Scientist: How does a small helical binder grip a site where exposed aromatic rings lie among acidic and amide side chains, which are costly to strip of water? The target is [ribosomal protein bS18]-alanine N-acetyltransferase.

Target sequence: MIEIKRIQQQPDLAPAIYAVMAAVYLVSPWTLEQIQADLSQDQTWYALAYDGAEVIGFLAVQENLFEAEVLQIAVKGAYQGQGIASALFAQLPTDKEIFLEVRQSNQRAQAFYKKEKMAVIAERKAYYHDPVEDAIIMKREIDEG

Starting minibinder: MTEEELEAEKLFQRFQLVYNRYKTKGWPLDEYGDELEFLKRYGFDEEKQEILDRIWADYQALR

Here is the predicted structure of the unmutated complex.
Amino acid sequence: MIEIKRIQQQPDLAPAIYAVMAAVYLVSPWTLEQIQADLSQDQTWYALAYDGAEVIGFLAVQENLFEAEVLQIAVKGAYQGQGIASALFAQLPTDKEIFLEVRQSNQRAQAFYKKEKMAVIAERKAYYHDPVEDAIIMKREIDEG
Amino acid sequence: MTEEELEAEKLFQRFQLVYNRYKTKGWPLDEYGDELEFLKRYGFDEEKQEILDRIWADYQALR
Repeated sequence: MIEIKRIQQQPDLAPAIYAVMAAVYLVSPWTLEQIQADLSQDQTWYALAYDGAEVIGFLAVQENLFEAEVLQIAVKGAYQGQGIASALFAQLPTDKEIFLEVRQSNQRAQAFYKKEKMAVIAERKAYYHDPVEDAIIMKREIDEG
Repeated sequence: MTEEELEAEKLFQRFQLVYNRYKTKGWPLDEYGDELEFLKRYGFDEEKQEILDRIWADYQALR
């Protein structure tokens, strides 16, 4: 049974999040220290997906009074296709606009975000590095019913 | 609060998130020059202006 827990200001959980990134990306896009810094911020929170005691996925979010920004979402390969990414995304506020950036080449992530009601609103040239690549900026509107 | 005041406040709050990402993960800050120039000239209170001045100094260092 997969359990989802929201966490904030718990940098001691950074190694578990790092392990998910390393498993998903071969080389983690964030260092352990960067994740620790995120987990120490008062405007940043994570949703963690647990299989028992093991963290197998996460969603990293920055949130203020008006909006939330998705910084990263990852689910270990063996757990993909089971609705876990959707369950993580469901932790986002429904009364705020949601924003994110994604590599133009990452069509799989973009398809997931479109399924989650995100729409493309802009591009930022050469936003990413190693390799240099444009970002697609996506937004989800407030769902007032 | 007027619609213009609300939009300026939203942009200010967004810039604190942008700056936080720059400081913690080195994410881009130099992409936001036009918005930051607007905020600097908008005329926020002294506390917010000090925050904007700090962000501006880091932005200028990237030029």

Colleague: It has to cover the rings while leaving polar groups with partners. All structures and effects here come from structure prediction, with no binding measured. Each trial mutates the incumbent, the best binder so far, and is judged against it.

Scientist: Take N20T with R21A, in the binder's first helix. N20 hydrogen-bonds to target Q41 and Q62. R21 bonds to Q62 too, touches target L71 and forms salt bridges with target E69 and E101.

Colleague: The pair is predicted to destabilize the complex, and no reliable binding mode emerges. Alanine cannot replace arginine's polar contacts, a plausible cost, though threonine may contribute.

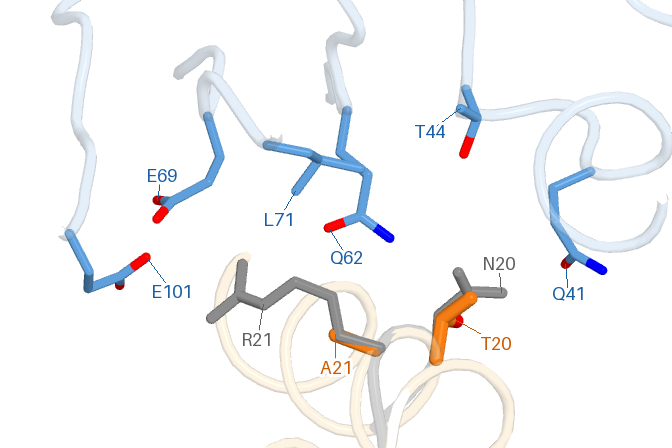
N20T and R21A are overlaid on the earlier pose near target Q41, Q62, E69 and E101, with old side chains gray, new ones orange and target residues blue. Each close-up shows one of several predicted models, with close polar atoms joined by dashes; the description keeps to bonds found in a majority of the models.

Scientist: What about N20H with T24I? N20 has those amide partners, and T24 rests against target A37 and Q41.

Colleague: Predicted stability falls, and the binder's placement is uncertain. The ring or the larger branched chain may fit poorly around target Q41.

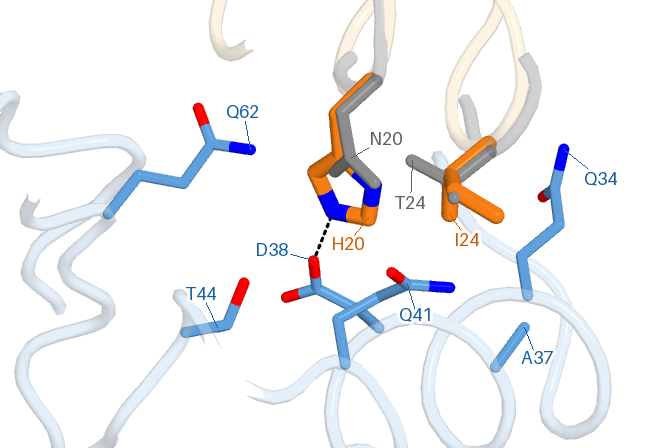
N20H and T24I appear beside target A37, Q41 and Q62.

Scientist: And Q13L with R14L? Q13 makes a backbone hydrogen bond with target N64 and touches F66, while R14 pairs with target E67.

Colleague: They are predicted to destabilize the complex greatly, leaving no dependable contacts to inspect. Adjacent leucines may suit this partly polar edge badly, but I cannot separate their effects.

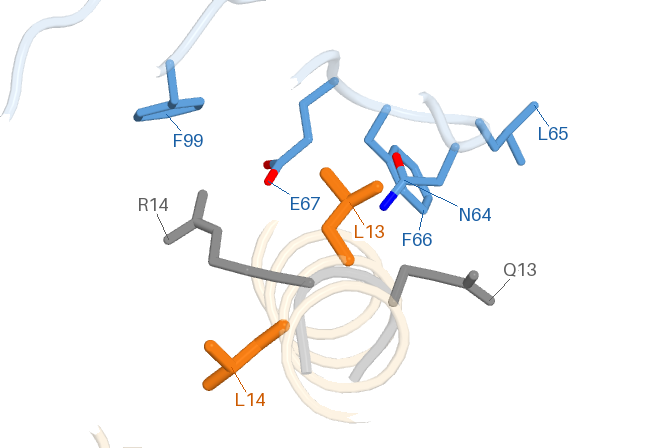
Q13L and R14L are superimposed on the earlier pose by target N64, F66 and E67.

Scientist: Next come K25N and P28L. K25 lies against target W30, with a salt bridge to D38 and a backbone hydrogen bond with Q34. P28, in the binder's loop, meets target Y127.

Colleague: A large destabilization is predicted, with no settled arrangement. Asparagine probably covers the tryptophan less well than lysine's carbon chain, and losing proline may loosen the loop.

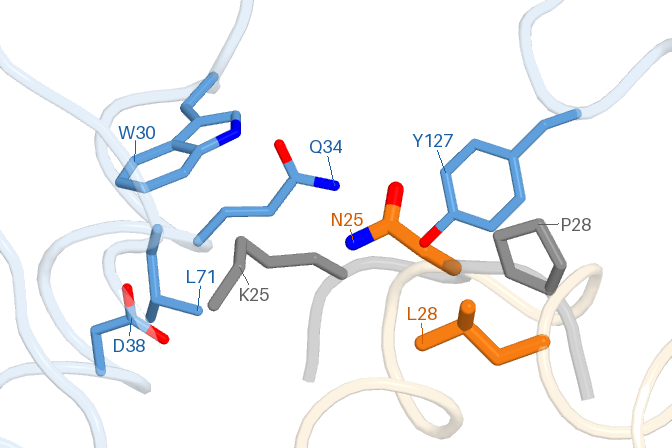
K25N and P28L are laid over the earlier pose near target W30, D38 and Y127.

Scientist: How about N20Q with T24V? N20 bonds to target Q41 and Q62, and T24 touches target A37 and Q41.

Colleague: This pair is predicted to stabilize the complex and becomes the incumbent. Q20 lies against target Q41 and hydrogen-bonds to T44. V24 keeps threonine's contacts, although R21 loses its bridge to target E69. Glutamine's reach may help, as may a nonpolar group of threonine's size.

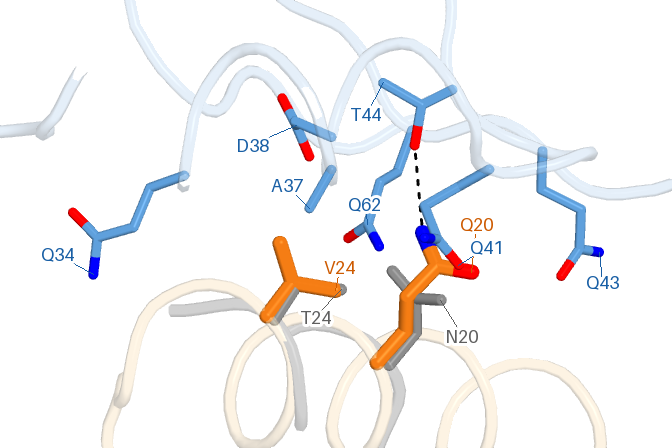
N20Q and T24V are shown with target A37, Q41, T44 and Q62.

Scientist: Then Q20E with R21L? Q20 has that bond to target T44, and R21 bonds to target Q62 while touching E69 and L71.

Colleague: The model predicts a much less stable complex and cannot place the binder reliably. Adding an acid and removing a positive charge probably suits this acidic surface poorly.

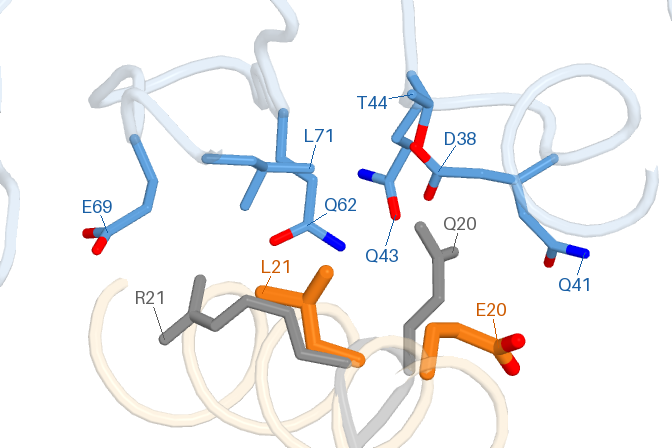
Q20E and R21L are overlaid on the earlier pose near target T44, Q62 and E69.

Scientist: What do E9M and P28H do? E9 leans on target F66, and P28 on target Y127.

Colleague: They are predicted to destabilize the complex. M9 only grazes F66, while H28 still meets Y127. Binder E31 also reaches Y127 and R21 regains its bridge to target E69, but the hydrogen bonds from L17 to target Q62 and Q20 to target T44 disappear. The losses may outweigh the gains.

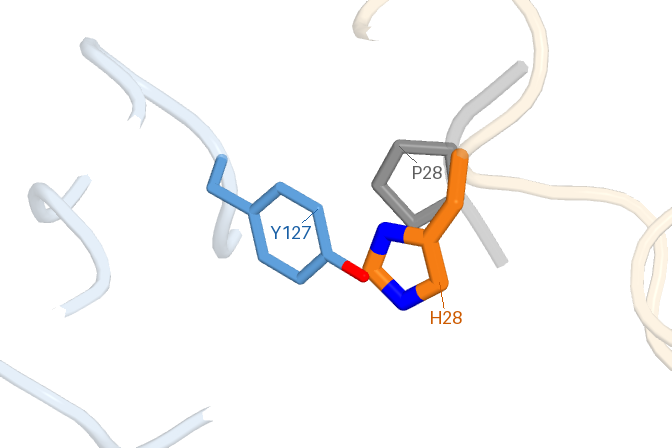
P28H is shown beside target Y127.

Scientist: Suppose we take E9S with R14E, where E9 touches target F66 and R14 pairs with target E67.

Colleague: Strong destabilization is predicted, without a trustworthy structure. Glutamate could repel E67, and serine offers little to cover F66.

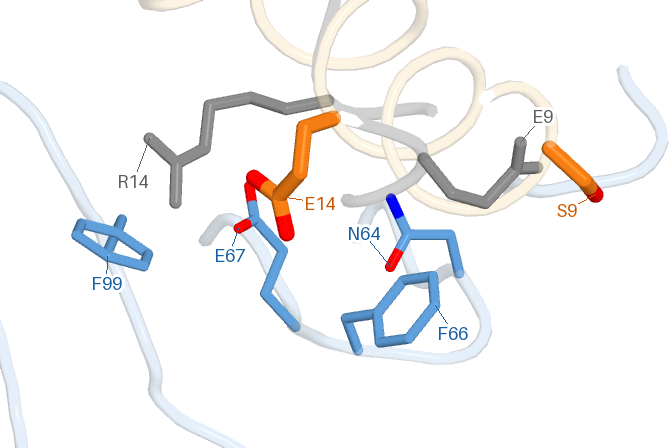
E9S and R14E are superimposed on the earlier pose by target F66 and E67.

Scientist: And R21I with V24G? R21 contacts target Q62, E69 and L71, and V24 covers target A37 and Q41.

Colleague: Predicted stability drops sharply, and the binding mode is unresolved. Isoleucine's side chain cannot hydrogen-bond, while glycine removes packing and tends to weaken helices. Either could be responsible.

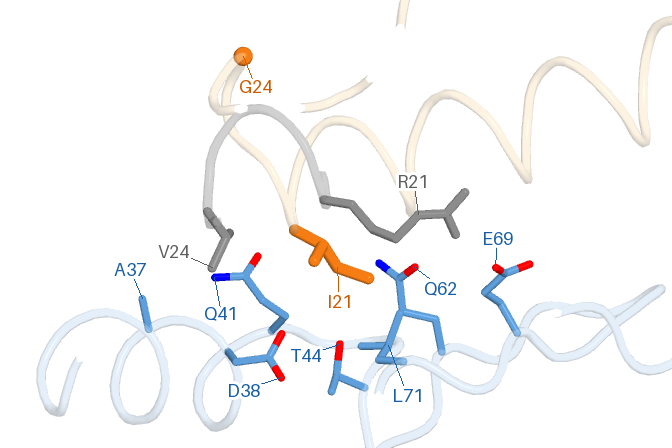
R21I and V24G are laid over the earlier pose near target A37, Q41, Q62 and E69.

Scientist: What about L17M with Y42R? L17 touches target Q43, Q62 and N64, with a backbone bond to Q62. Y42, in the binder's second helix, has no lasting target contact.

Colleague: They are predicted to stabilize the complex, and both carry forward. M17 keeps the backbone bond and lies along target Q62, E63, N64 and E67. Target Y127 gains packing from binder E31 and a hydrogen bond from binder Y32. Flexible methionine may follow the surface better, though R42, still off the interface, could act indirectly.

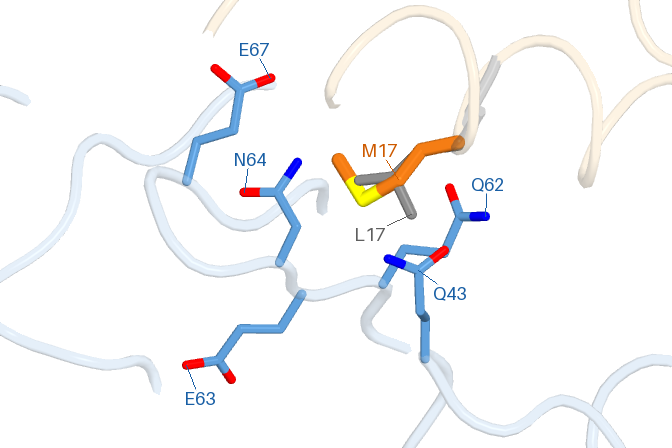
L17M appears with target Q43, Q62, E63, N64 and E67.

Scientist: Next are Q13I and K25R. Q13 contacts target N64 and F66, and K25 contacts target W30, Q34 and D38.

Colleague: The prediction is a greatly destabilized complex. I13 touches N64 and F66, and R25 touches target W30 and L71 and bridges to D38, but both positions lose their backbone hydrogen bonds. The new contacts with target Y127 vanish, as does M17's with target E67, suggesting a shifted fit.

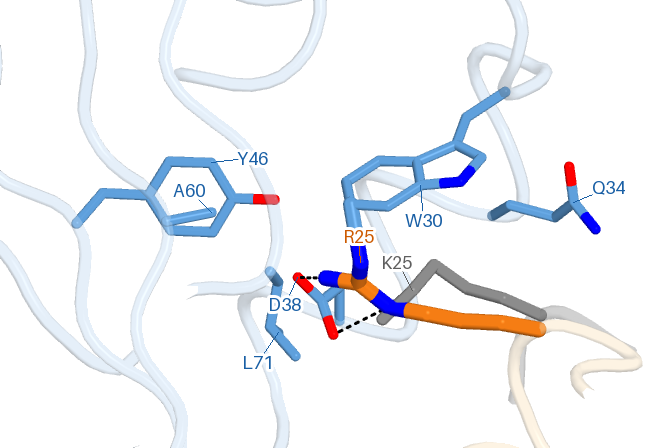
K25R is shown among target W30, Q34, D38 and L71.

Scientist: And R14A with K25L? The old residues form salt bridges with target E67 and D38, respectively.

Colleague: Together they are predicted to stabilize the complex, giving a new incumbent. A14 hardly reaches the target, while L25 fits against target W30, Q34 and D38 and keeps the backbone bond. R21 recovers its bridge to target E69, though binder W27 leaves W30 and those recent Y127 contacts go. Leucine's packing may compensate, and neither original salt bridge seems essential.

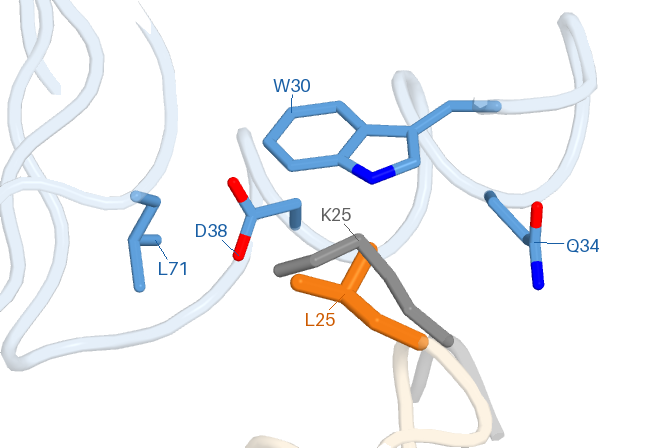
K25L appears beside target W30, Q34 and D38.

Scientist: How do K10R and E37L fare? K10 rests on target F66, and binder E37, in the second helix, has no regular target partner.

Colleague: A more stable complex is predicted, so both are kept. R10 still covers F66 and adds a salt bridge to target E67, while binder E31 returns to target Y127. Arginine plausibly serves ring and acid together. L37 makes no steady contact, but I cannot exclude a contribution.

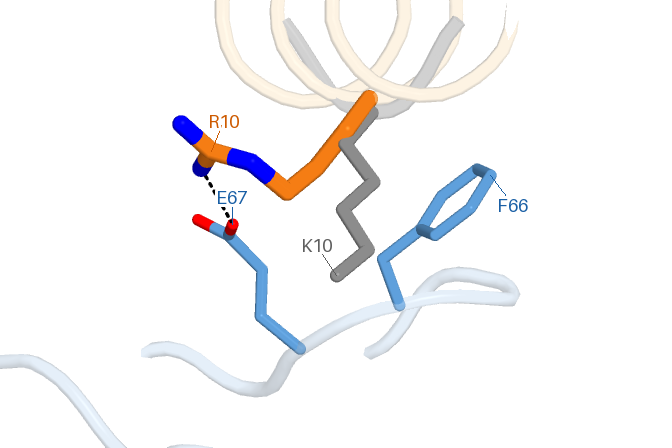
K10R is shown with target F66 and E67.

Scientist: What of K23E with D34E? Neither binder residue consistently touches the target.

Colleague: They are predicted to destabilize the complex severely, leaving its geometry uncertain. Contacts don't explain this, although extra negative charge near an acidic target might.

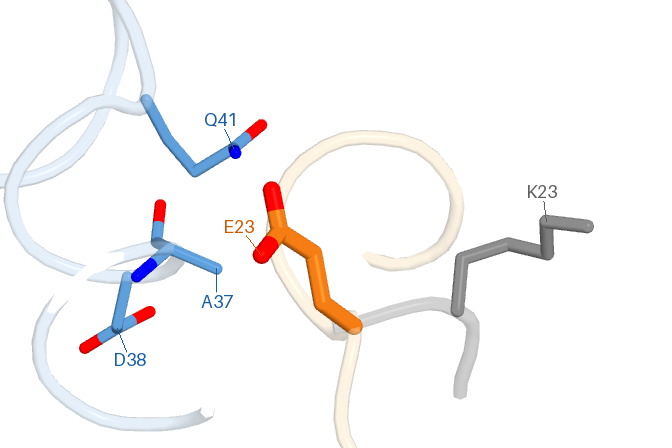
K23E is overlaid on the earlier pose near target A37, D38 and Q41.

Scientist: And F38H with F44Y? These sit in the binder's second helix and a loop, also without stable target contacts.

Colleague: Predicted stability is essentially unchanged, and the incumbent stays. Neither new residue engages the target, which may explain the tolerance.

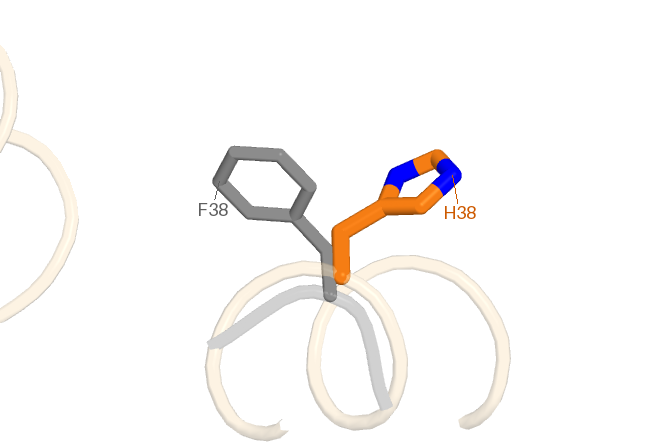
F38H is shown with no target residue near enough to draw.

Scientist: Then P28Q with Y32K? P28 touches target Y127, and Y32 lies against target R124 and Y127.

Colleague: The model predicts major destabilization, with no clear placement. The loop may need proline's rigidity or tyrosine's broad face, and lysine could repel R124.

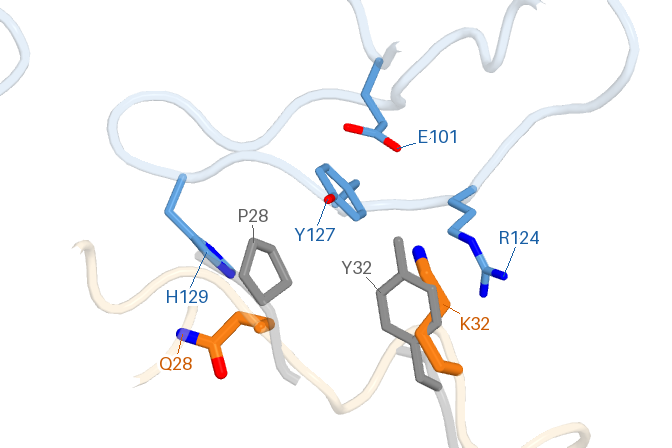
P28Q and Y32K are superimposed on the earlier pose by target R124 and Y127.

Scientist: What about A14M with P28R? A14 just brushes target N64 and E67, and P28 meets target Y127.

Colleague: This is predicted to destabilize the complex. M14 remains peripheral, while R28 touches Y127 and bonds to the backbone of target A126. Binder Q13 gains contacts with target N64 and L65. However, R10 loses its bridge to target E67, E31 its backbone bond with target R124, and Y32 its packing against Y127, which perhaps costs more.

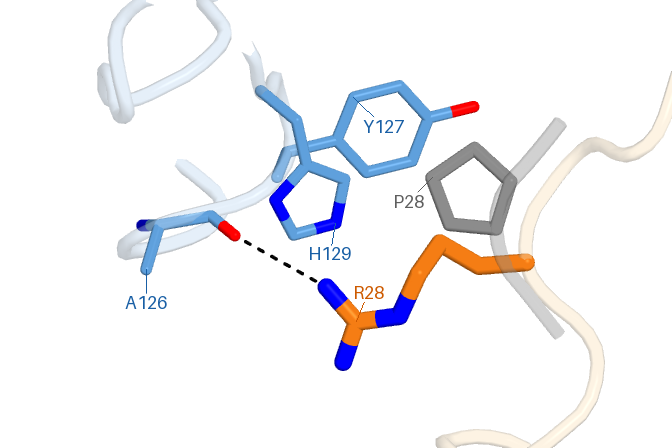
P28R appears beside target A126, Y127 and H129.

Scientist: And A14H with V24Y? A14 has only those glancing contacts, and V24 sits against target A37, D38 and Q41.

Colleague: Predicted stability declines. H14 hydrogen-bonds to target E67, and Y24 touches A37 and Q41 but not D38. Elsewhere, the previous trial's gains and losses recur. Both trials enlarge binder residue 14, so bulk there may interfere with R10.

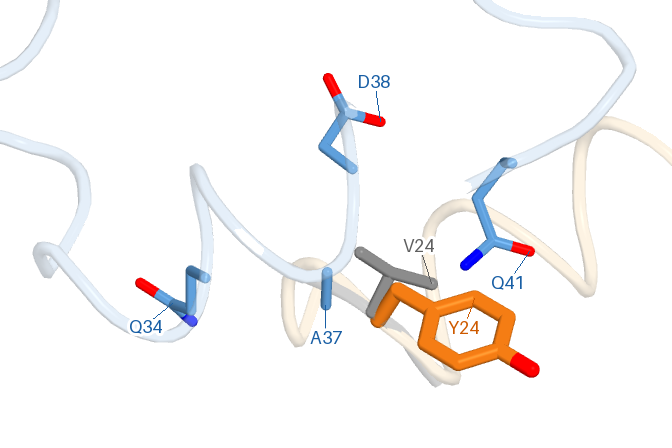
V24Y is shown with target Q34, A37, D38 and Q41.

Scientist: What happens with Q20H and L25K? Q20 touches target Q41 and bonds to T44, while L25 covers target W30, Q34 and D38.

Colleague: They are predicted to destabilize the complex greatly, and no convincing arrangement appears. Earlier incumbents accommodate lysine, so histidine may be the poorer fit, though losing leucine could also matter.

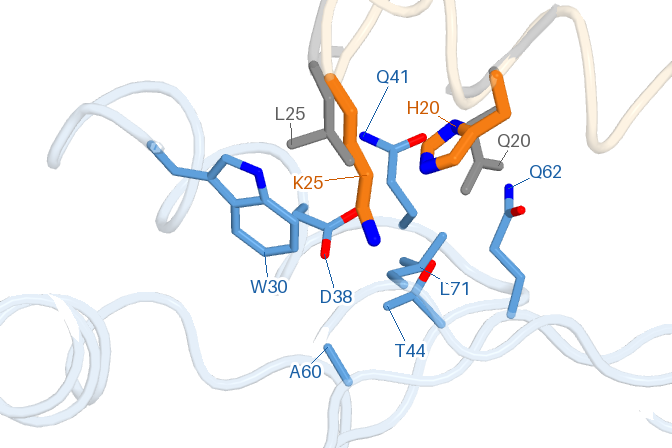
Q20H and L25K are laid over the earlier pose near target W30, D38, Q41 and T44.

Scientist: Which design comes out best overall?

Colleague: The incumbent carrying K10R, R14A, L17M, N20Q, T24V, K25L, E37L and Y42R. Its interface is confidently modelled, and its complex is predicted to be far more stable than the starting one.

Final sequence: MTEEELEAERLFQAFQMVYQRYKVLGWPLDEYGDELLFLKRRGFDEEKQEILDRIWADYQALR

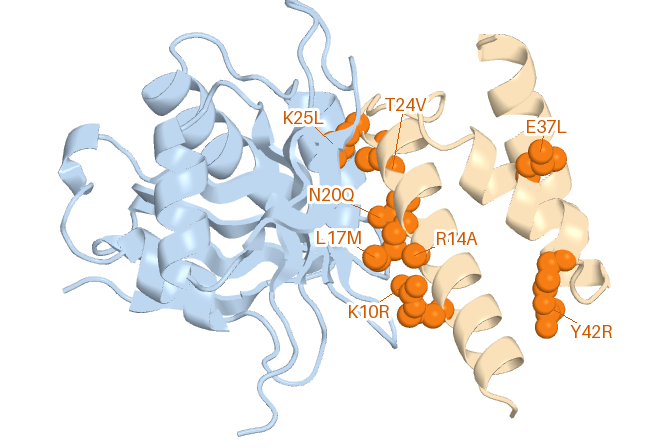
The whole final complex shows the target in pale blue, the binder in pale orange and side chains differing from the start as orange spheres.

Scientist: So what does this target want from a binder?

Colleague: The mutations come in pairs, so individual preferences are inferences. The predictions favor a helix that surrounds target F66 with L6, E9, R10 and Q13, with the arginine also reaching target E67. Further along, they favor a small residue at 14, flexible methionine at 17, glutamine at 20 for target T44, and arginine at 21 for target Q62 and E69. Modest aliphatic side chains suit 24 and 25, with valine against target A37 and leucine against target W30.

Beyond that helix, binder W27 covers target L71, binder P28, E31 and Y32 gather around target Y127, and binder E35 pairs with target R124. The predictions disfavor pairs that add acids along the first helix, replace Q13, R21 or P28, or put glycine or something larger than valine at 24. They also caution against prizing a new hydrogen bond when established contacts are lost alongside it.